# A nanobody against a bacterial cupin domain-containing protein

Target, a bacterial cupin domain-containing protein: MDWLQRLADTTKALPAAPGRPWREVMRHGSMYAGLYAPRGVDDQNPHEKDELYVVVAGRARFRRAEETRDVTIGDMLFVPAGMEHRFEAMSDDFAVWAVFWGAPGGEG

Starting nanobody, numbered sequentially along the chain: EVQLVESGGGLVQAGGSLRLSCAASGSTFSEYIAGWYRQAPGKQRVVVASISTSGKPVYSNSVKGRFTISRDNAKNTVYLQMNSLKPEDTAVYYCWLGLDMGPAYWGQGTQVTVSS

The structures and outcomes that follow are unverified predictions from a structural model, not measurements.

## CDR2 and the tip of CDR3

We began with T53Y+V58L+M101Y. The binder's T53 hydrogen-bonded to the target's E48, V58 rested on its G82, and M101 lay against its W22, Y36 and F100. The combination was likely very detrimental to binding. No reliable pose emerged; the tyrosines may have been too bulky.

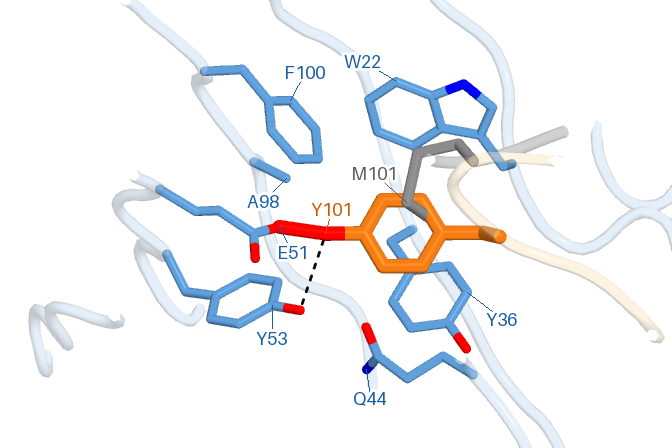
M101Y near the target's W22, Y36 and F100, with the old side chain gray, the new one orange and target residues blue. Each close-up shows one of several predicted models, with close polar atoms joined by dashes; the text counts only contacts that most of the models share.

Next came S50D+T53N+D100T. S50 grazed the target's P46 and G82, T53 held E48, and D100 hydrogen-bonded to Y32 and the E48 backbone while touching H47. This binder was predicted to stick far less well than the parent, our best design so far. Its placement was uncertain; an aspartate near the target's acidic E48 was one suspect.

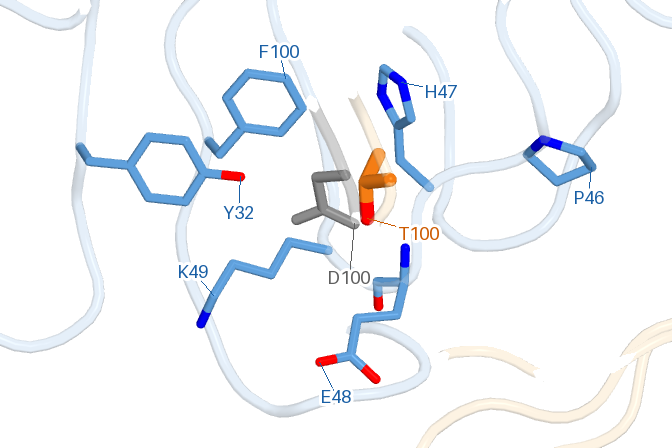
D100T, laid onto the parent's pose, near the target's Y32, H47 and E48.

In I33P+S52L+D100N, we replaced D100 again, along with I33, which leaned on the target's E48, and S52, which brushed E48, P104 and G105. The design underperformed the parent in predicted binding. It lacked a dependable pose, and proline may have distorted CDR1.

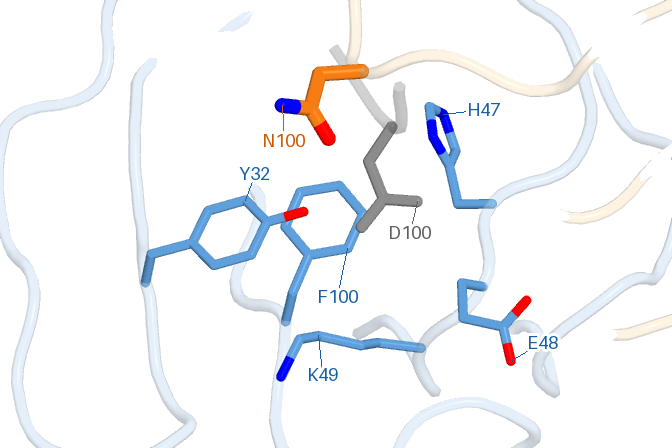
D100N beside the target's Y32, H47 and E48.

I33P+T53H+D100E changed three residues that all met the target's E48. Its affinity probably sank far below the parent's. The model could not place it, and disturbing so many contacts with one glutamate was a plausible cause.

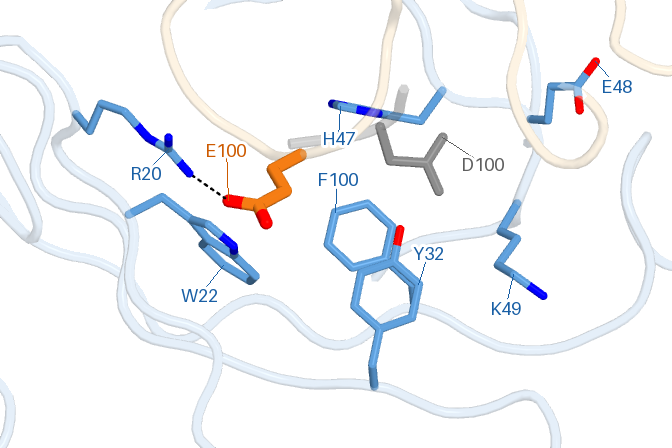
D100E among the target's Y32, H47 and E48.

T53V+S54G+K56I stayed within CDR2, where T53 bonded to the target's E48, and S54 and K56 to the backbone of its P104 and G105. Computed binding fell far short of the parent's. The pose was unresolved, but none of the new side chains could form hydrogen bonds, which may explain the loss.

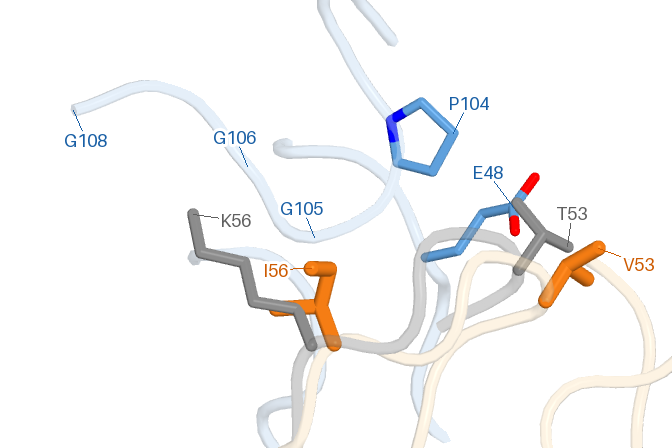
K56I and T53V near the target's E48, P104 and G105.

## Contacts around target residues 45 to 48

Then we made I33V+S50Q+A104Y. I33 lay on the target's E48, S50 skimmed P46 and G82, and the binder's A104 just reached N45. The predicted outcome was a steep decline. With no trustworthy pose, we could only suspect that glutamine and tyrosine crowded the interface.

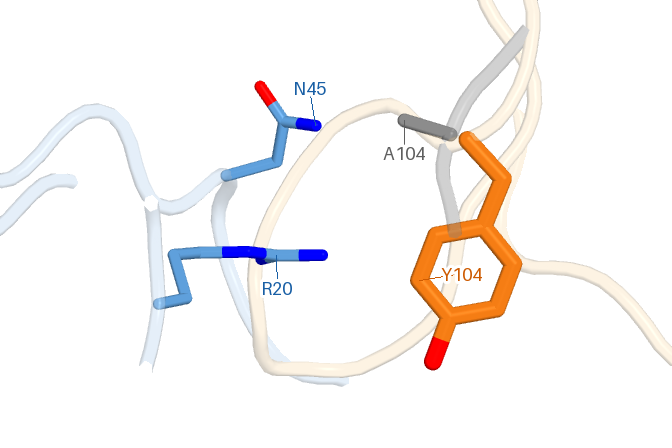
A104Y, laid onto the parent's pose, near the target's R20 and N45.

S54L+D100E+M101V altered the residues meeting the target's P104, its Y32, H47 and E48, and its aromatic cluster, respectively. It was likely highly unfavorable for binding. No clear pose formed; short, branched valine perhaps could not reach the rings as methionine had.

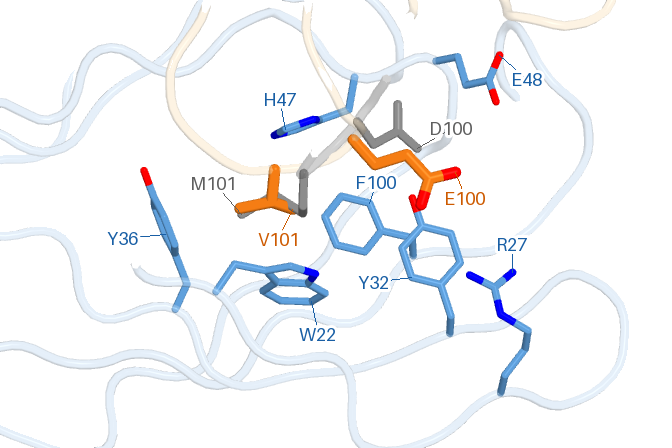
D100E and M101V near the target's W22, Y32, Y36 and F100.

V58H+D100S+P103W replaced V58, against the target's G82, the hydrogen-bonding D100, and P103, which had no lasting contact. This binder was expected to hold on much more weakly than the parent. Its pose was indeterminate, though losing proline might have loosened CDR3.

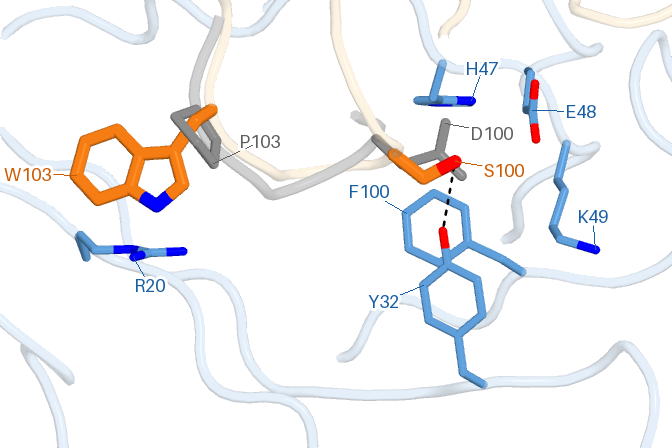
D100S and P103W near the target's R20, Y32 and H47.

With S50A+S54Y+M101R, we changed one serine barely reaching the target's P46, another bonded to its P104, and the methionine among its aromatics. The design greatly underperformed the parent in modelled binding. It found no settled pose; burying arginine's charge could have been costly.

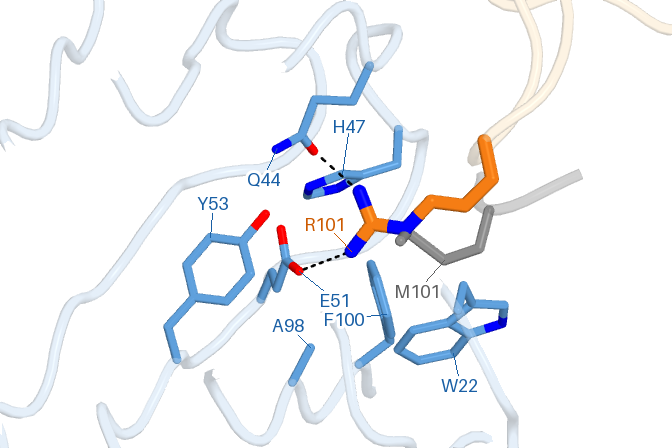
M101R near the target's W22, H47 and F100.

S50F+T53I+S54K removed three CDR2 hydroxyls, facing the target's P46, E48 and P104. Affinity probably dropped well below the parent's. The pose was again doubtful; lost hydrogen bonds and added bulk were both possible reasons.

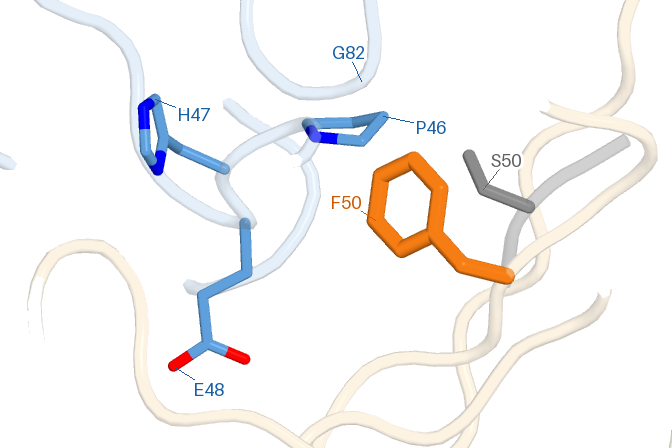
S50F beside the target's P46, E48 and G82.

## CDR3 and the target's charged residues

I33L+S52Y+G102S changed two residues beside the target's E48, plus G102, whose backbone hydrogen-bonded to the target's R20. Predicted binding trailed the parent's. No firm pose was available, but tyrosine may have overfilled the serine's space.

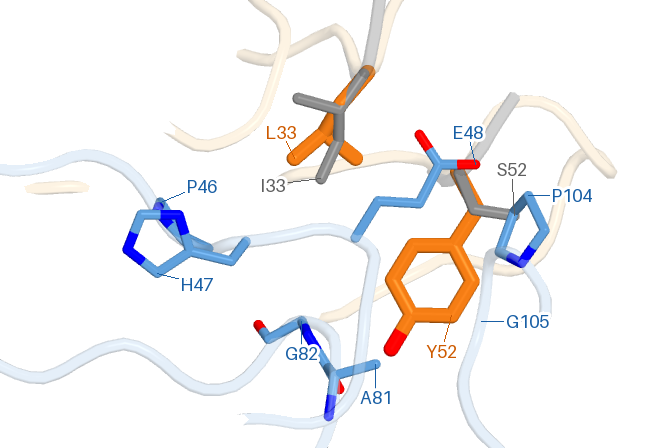
S52Y and I33L near the target's P46, E48 and P104.

We then tried T53S+D100E+G102S, at the residues bonded to the target's E48, Y32 and R20. The computed outcome was a large improvement, and this became the parent. S53 kept both backbone and side-chain hydrogen bonds to E48. The longer E100 left H47 and E48, lay against Y32 and formed a salt bridge with the target's R27, although its acidic E24 was close. S102 made no steady contact, while the binder's P103 settled against R20 and its Y37 against N45.

The salt bridge was an appealing explanation. Yet D100E and G102S had both appeared in weaker designs, so their value probably depended on the accompanying mutations, and none could be credited alone.

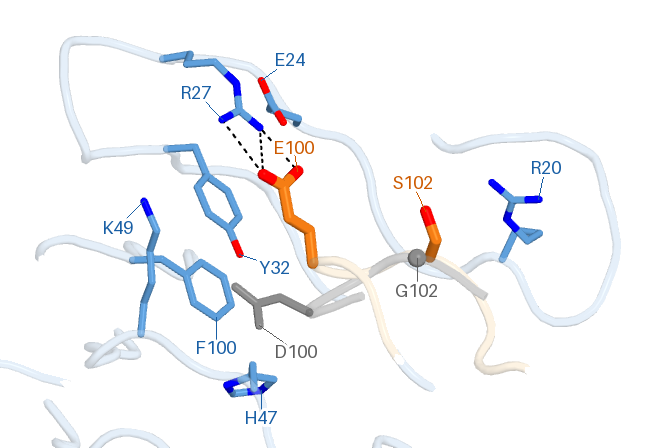
D100E and G102S near the target's R20, E24, R27 and Y32.

On that parent we built E31K+G98N+S102Q. E31 only brushed the target's E48, and neither G98 nor S102 had a steady partner. The set was likely beneficial for binding, and we carried it forward. N98 packed against the target's N45 and hydrogen-bonded to the P46 backbone, while K31 and Q102 merely grazed E48 and R20. The binder's I33 gained contact with P46, and its Y37 switched from N45 to a hydrogen bond with R86. Asparagine plausibly added an anchor where glycine offered no side chain, though removing a negative charge near E48 may also have helped.

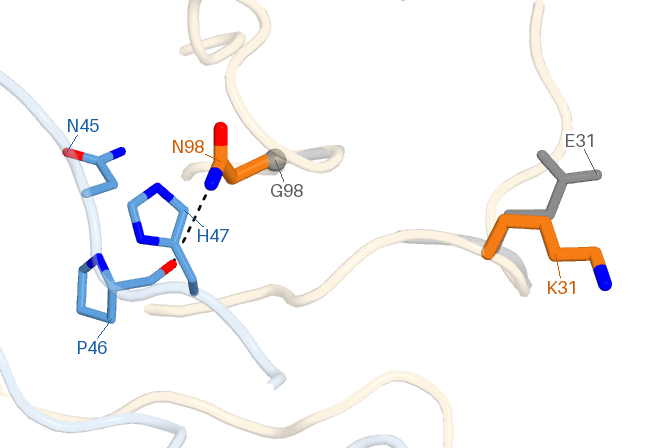
G98N and E31K, with the target's N45, P46 and H47.

Next was S54A+V58L+E100K. S54 bonded to and packed against the target's P104, V58 touched G82, and E100 paired with R27. This binder was predicted to stick far less well than the parent. It did keep a pose: L58 still met G82, but A54 lost the hydrogen bond, and K100 paired with E24 while sitting near the positive R27. Elsewhere, the binder's Y37 returned to N45, V47 gained contacts, and I33 and W106 let go of P46 and N45. The missing hydroxyl or the reversed charge could have been responsible.

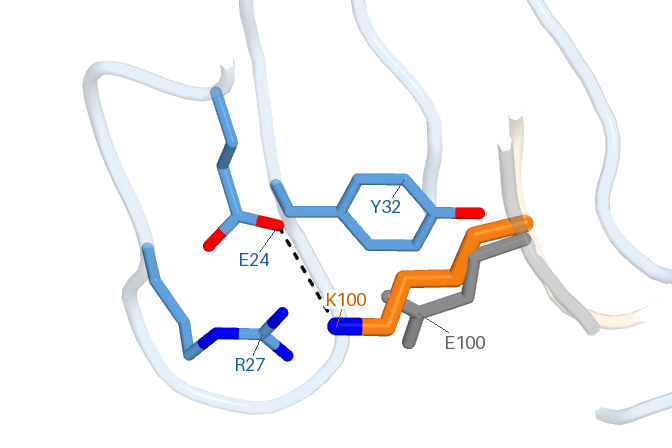
E100K among the target's E24, R27 and Y32.

## CDR3 and the target's aromatic cluster

S53N+E100Y+M101R replaced the partners of the target's E48, its R27, and its W22, Y36 and F100. The design badly underperformed the parent in predicted binding. Its pose was unreliable; it gave up the acid facing R27 and again put a charge in place of methionine, either of which might have hurt.

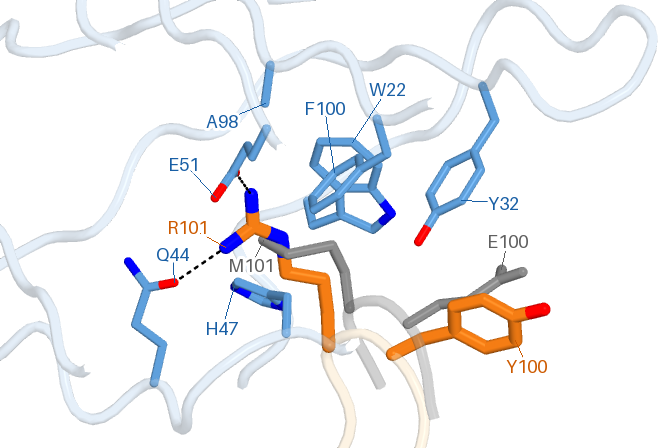
M101R and E100Y near the target's W22, Y32 and F100.

I33L+S52G+E100R changed I33, now on the target's P46 and E48, the lightly touching S52, and the salt-bridging E100. Affinity probably fell far below the parent's. No convincing pose resulted, but repulsion from the target's R27 would fit both this arginine and the earlier lysine.

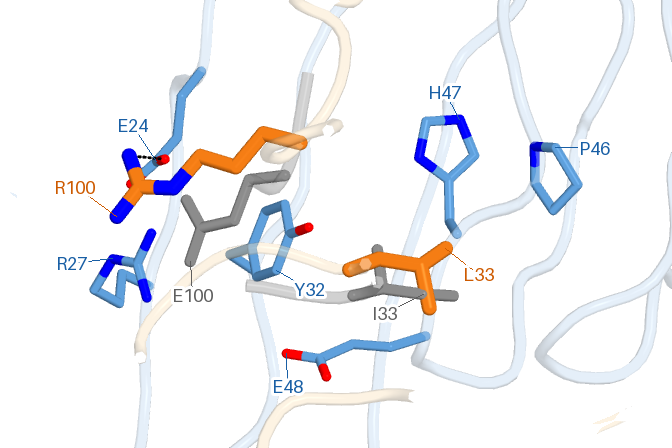
E100R and I33L near the target's E24, R27, P46 and E48.

In I33T+N98H+M101L, the outgoing residues met the target's P46 and E48, its N45 and P46, and its aromatic cluster. Modelled binding lagged far behind the parent's. Without a credible pose, contacts could not explain why, although branched leucine may fit less well than flexible methionine.

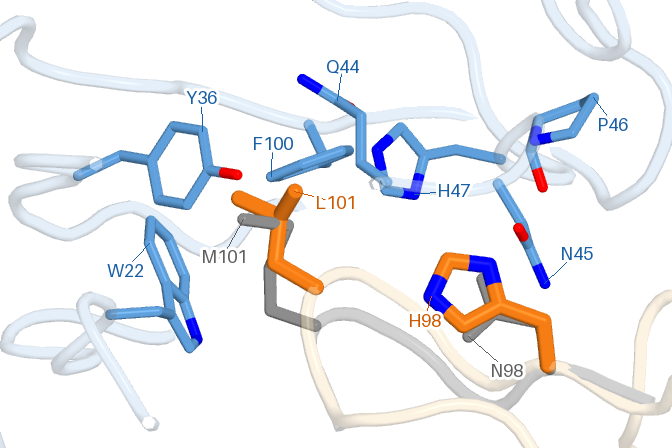
M101L and N98H near the target's W22, Y36, N45 and P46.

## What this target wants

The best design carried E31K+T53S+G98N+D100E+G102Q. It had a confidently modelled interface and was predicted to bind far better than the start.

Its sequence: EVQLVESGGGLVQAGGSLRLSCAASGSTFSKYIAGWYRQAPGKQRVVVASISSSGKPVYSNSVKGRFTISRDNAKNTVYLQMNSLKPEDTAVYYCWLNLEMQPAYWGQGTQVTVSS

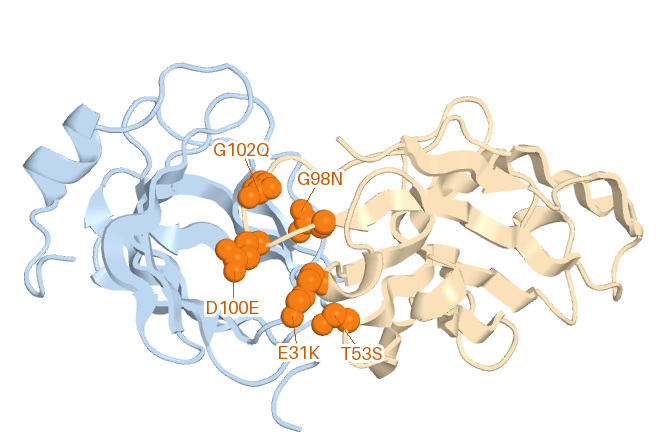
The final complex, with the target pale blue, the binder pale orange and side chains that differ from the start as orange spheres.

Because mutations came in threes, these preferences are inferences. In CDR3, the predictions favor methionine at 101 against the target's W22, Y36 and F100, glutamate at 100 reaching its R27, and asparagine at 98 bonding to its P46 backbone. In CDR2, they favor small hydroxyl side chains at 53 and 54, for the target's E48 and P104, with K56 bonding to its G105. The binder's I33, V47, V58, W96 and P103 supply nonpolar packing, and its Y37 bonds to the target's R86.

The predictions argue against bulky residues in place of the CDR2 serines, a positive charge at binder position 100, and replacing I33 or M101, since every design that did so was computed to bind worse.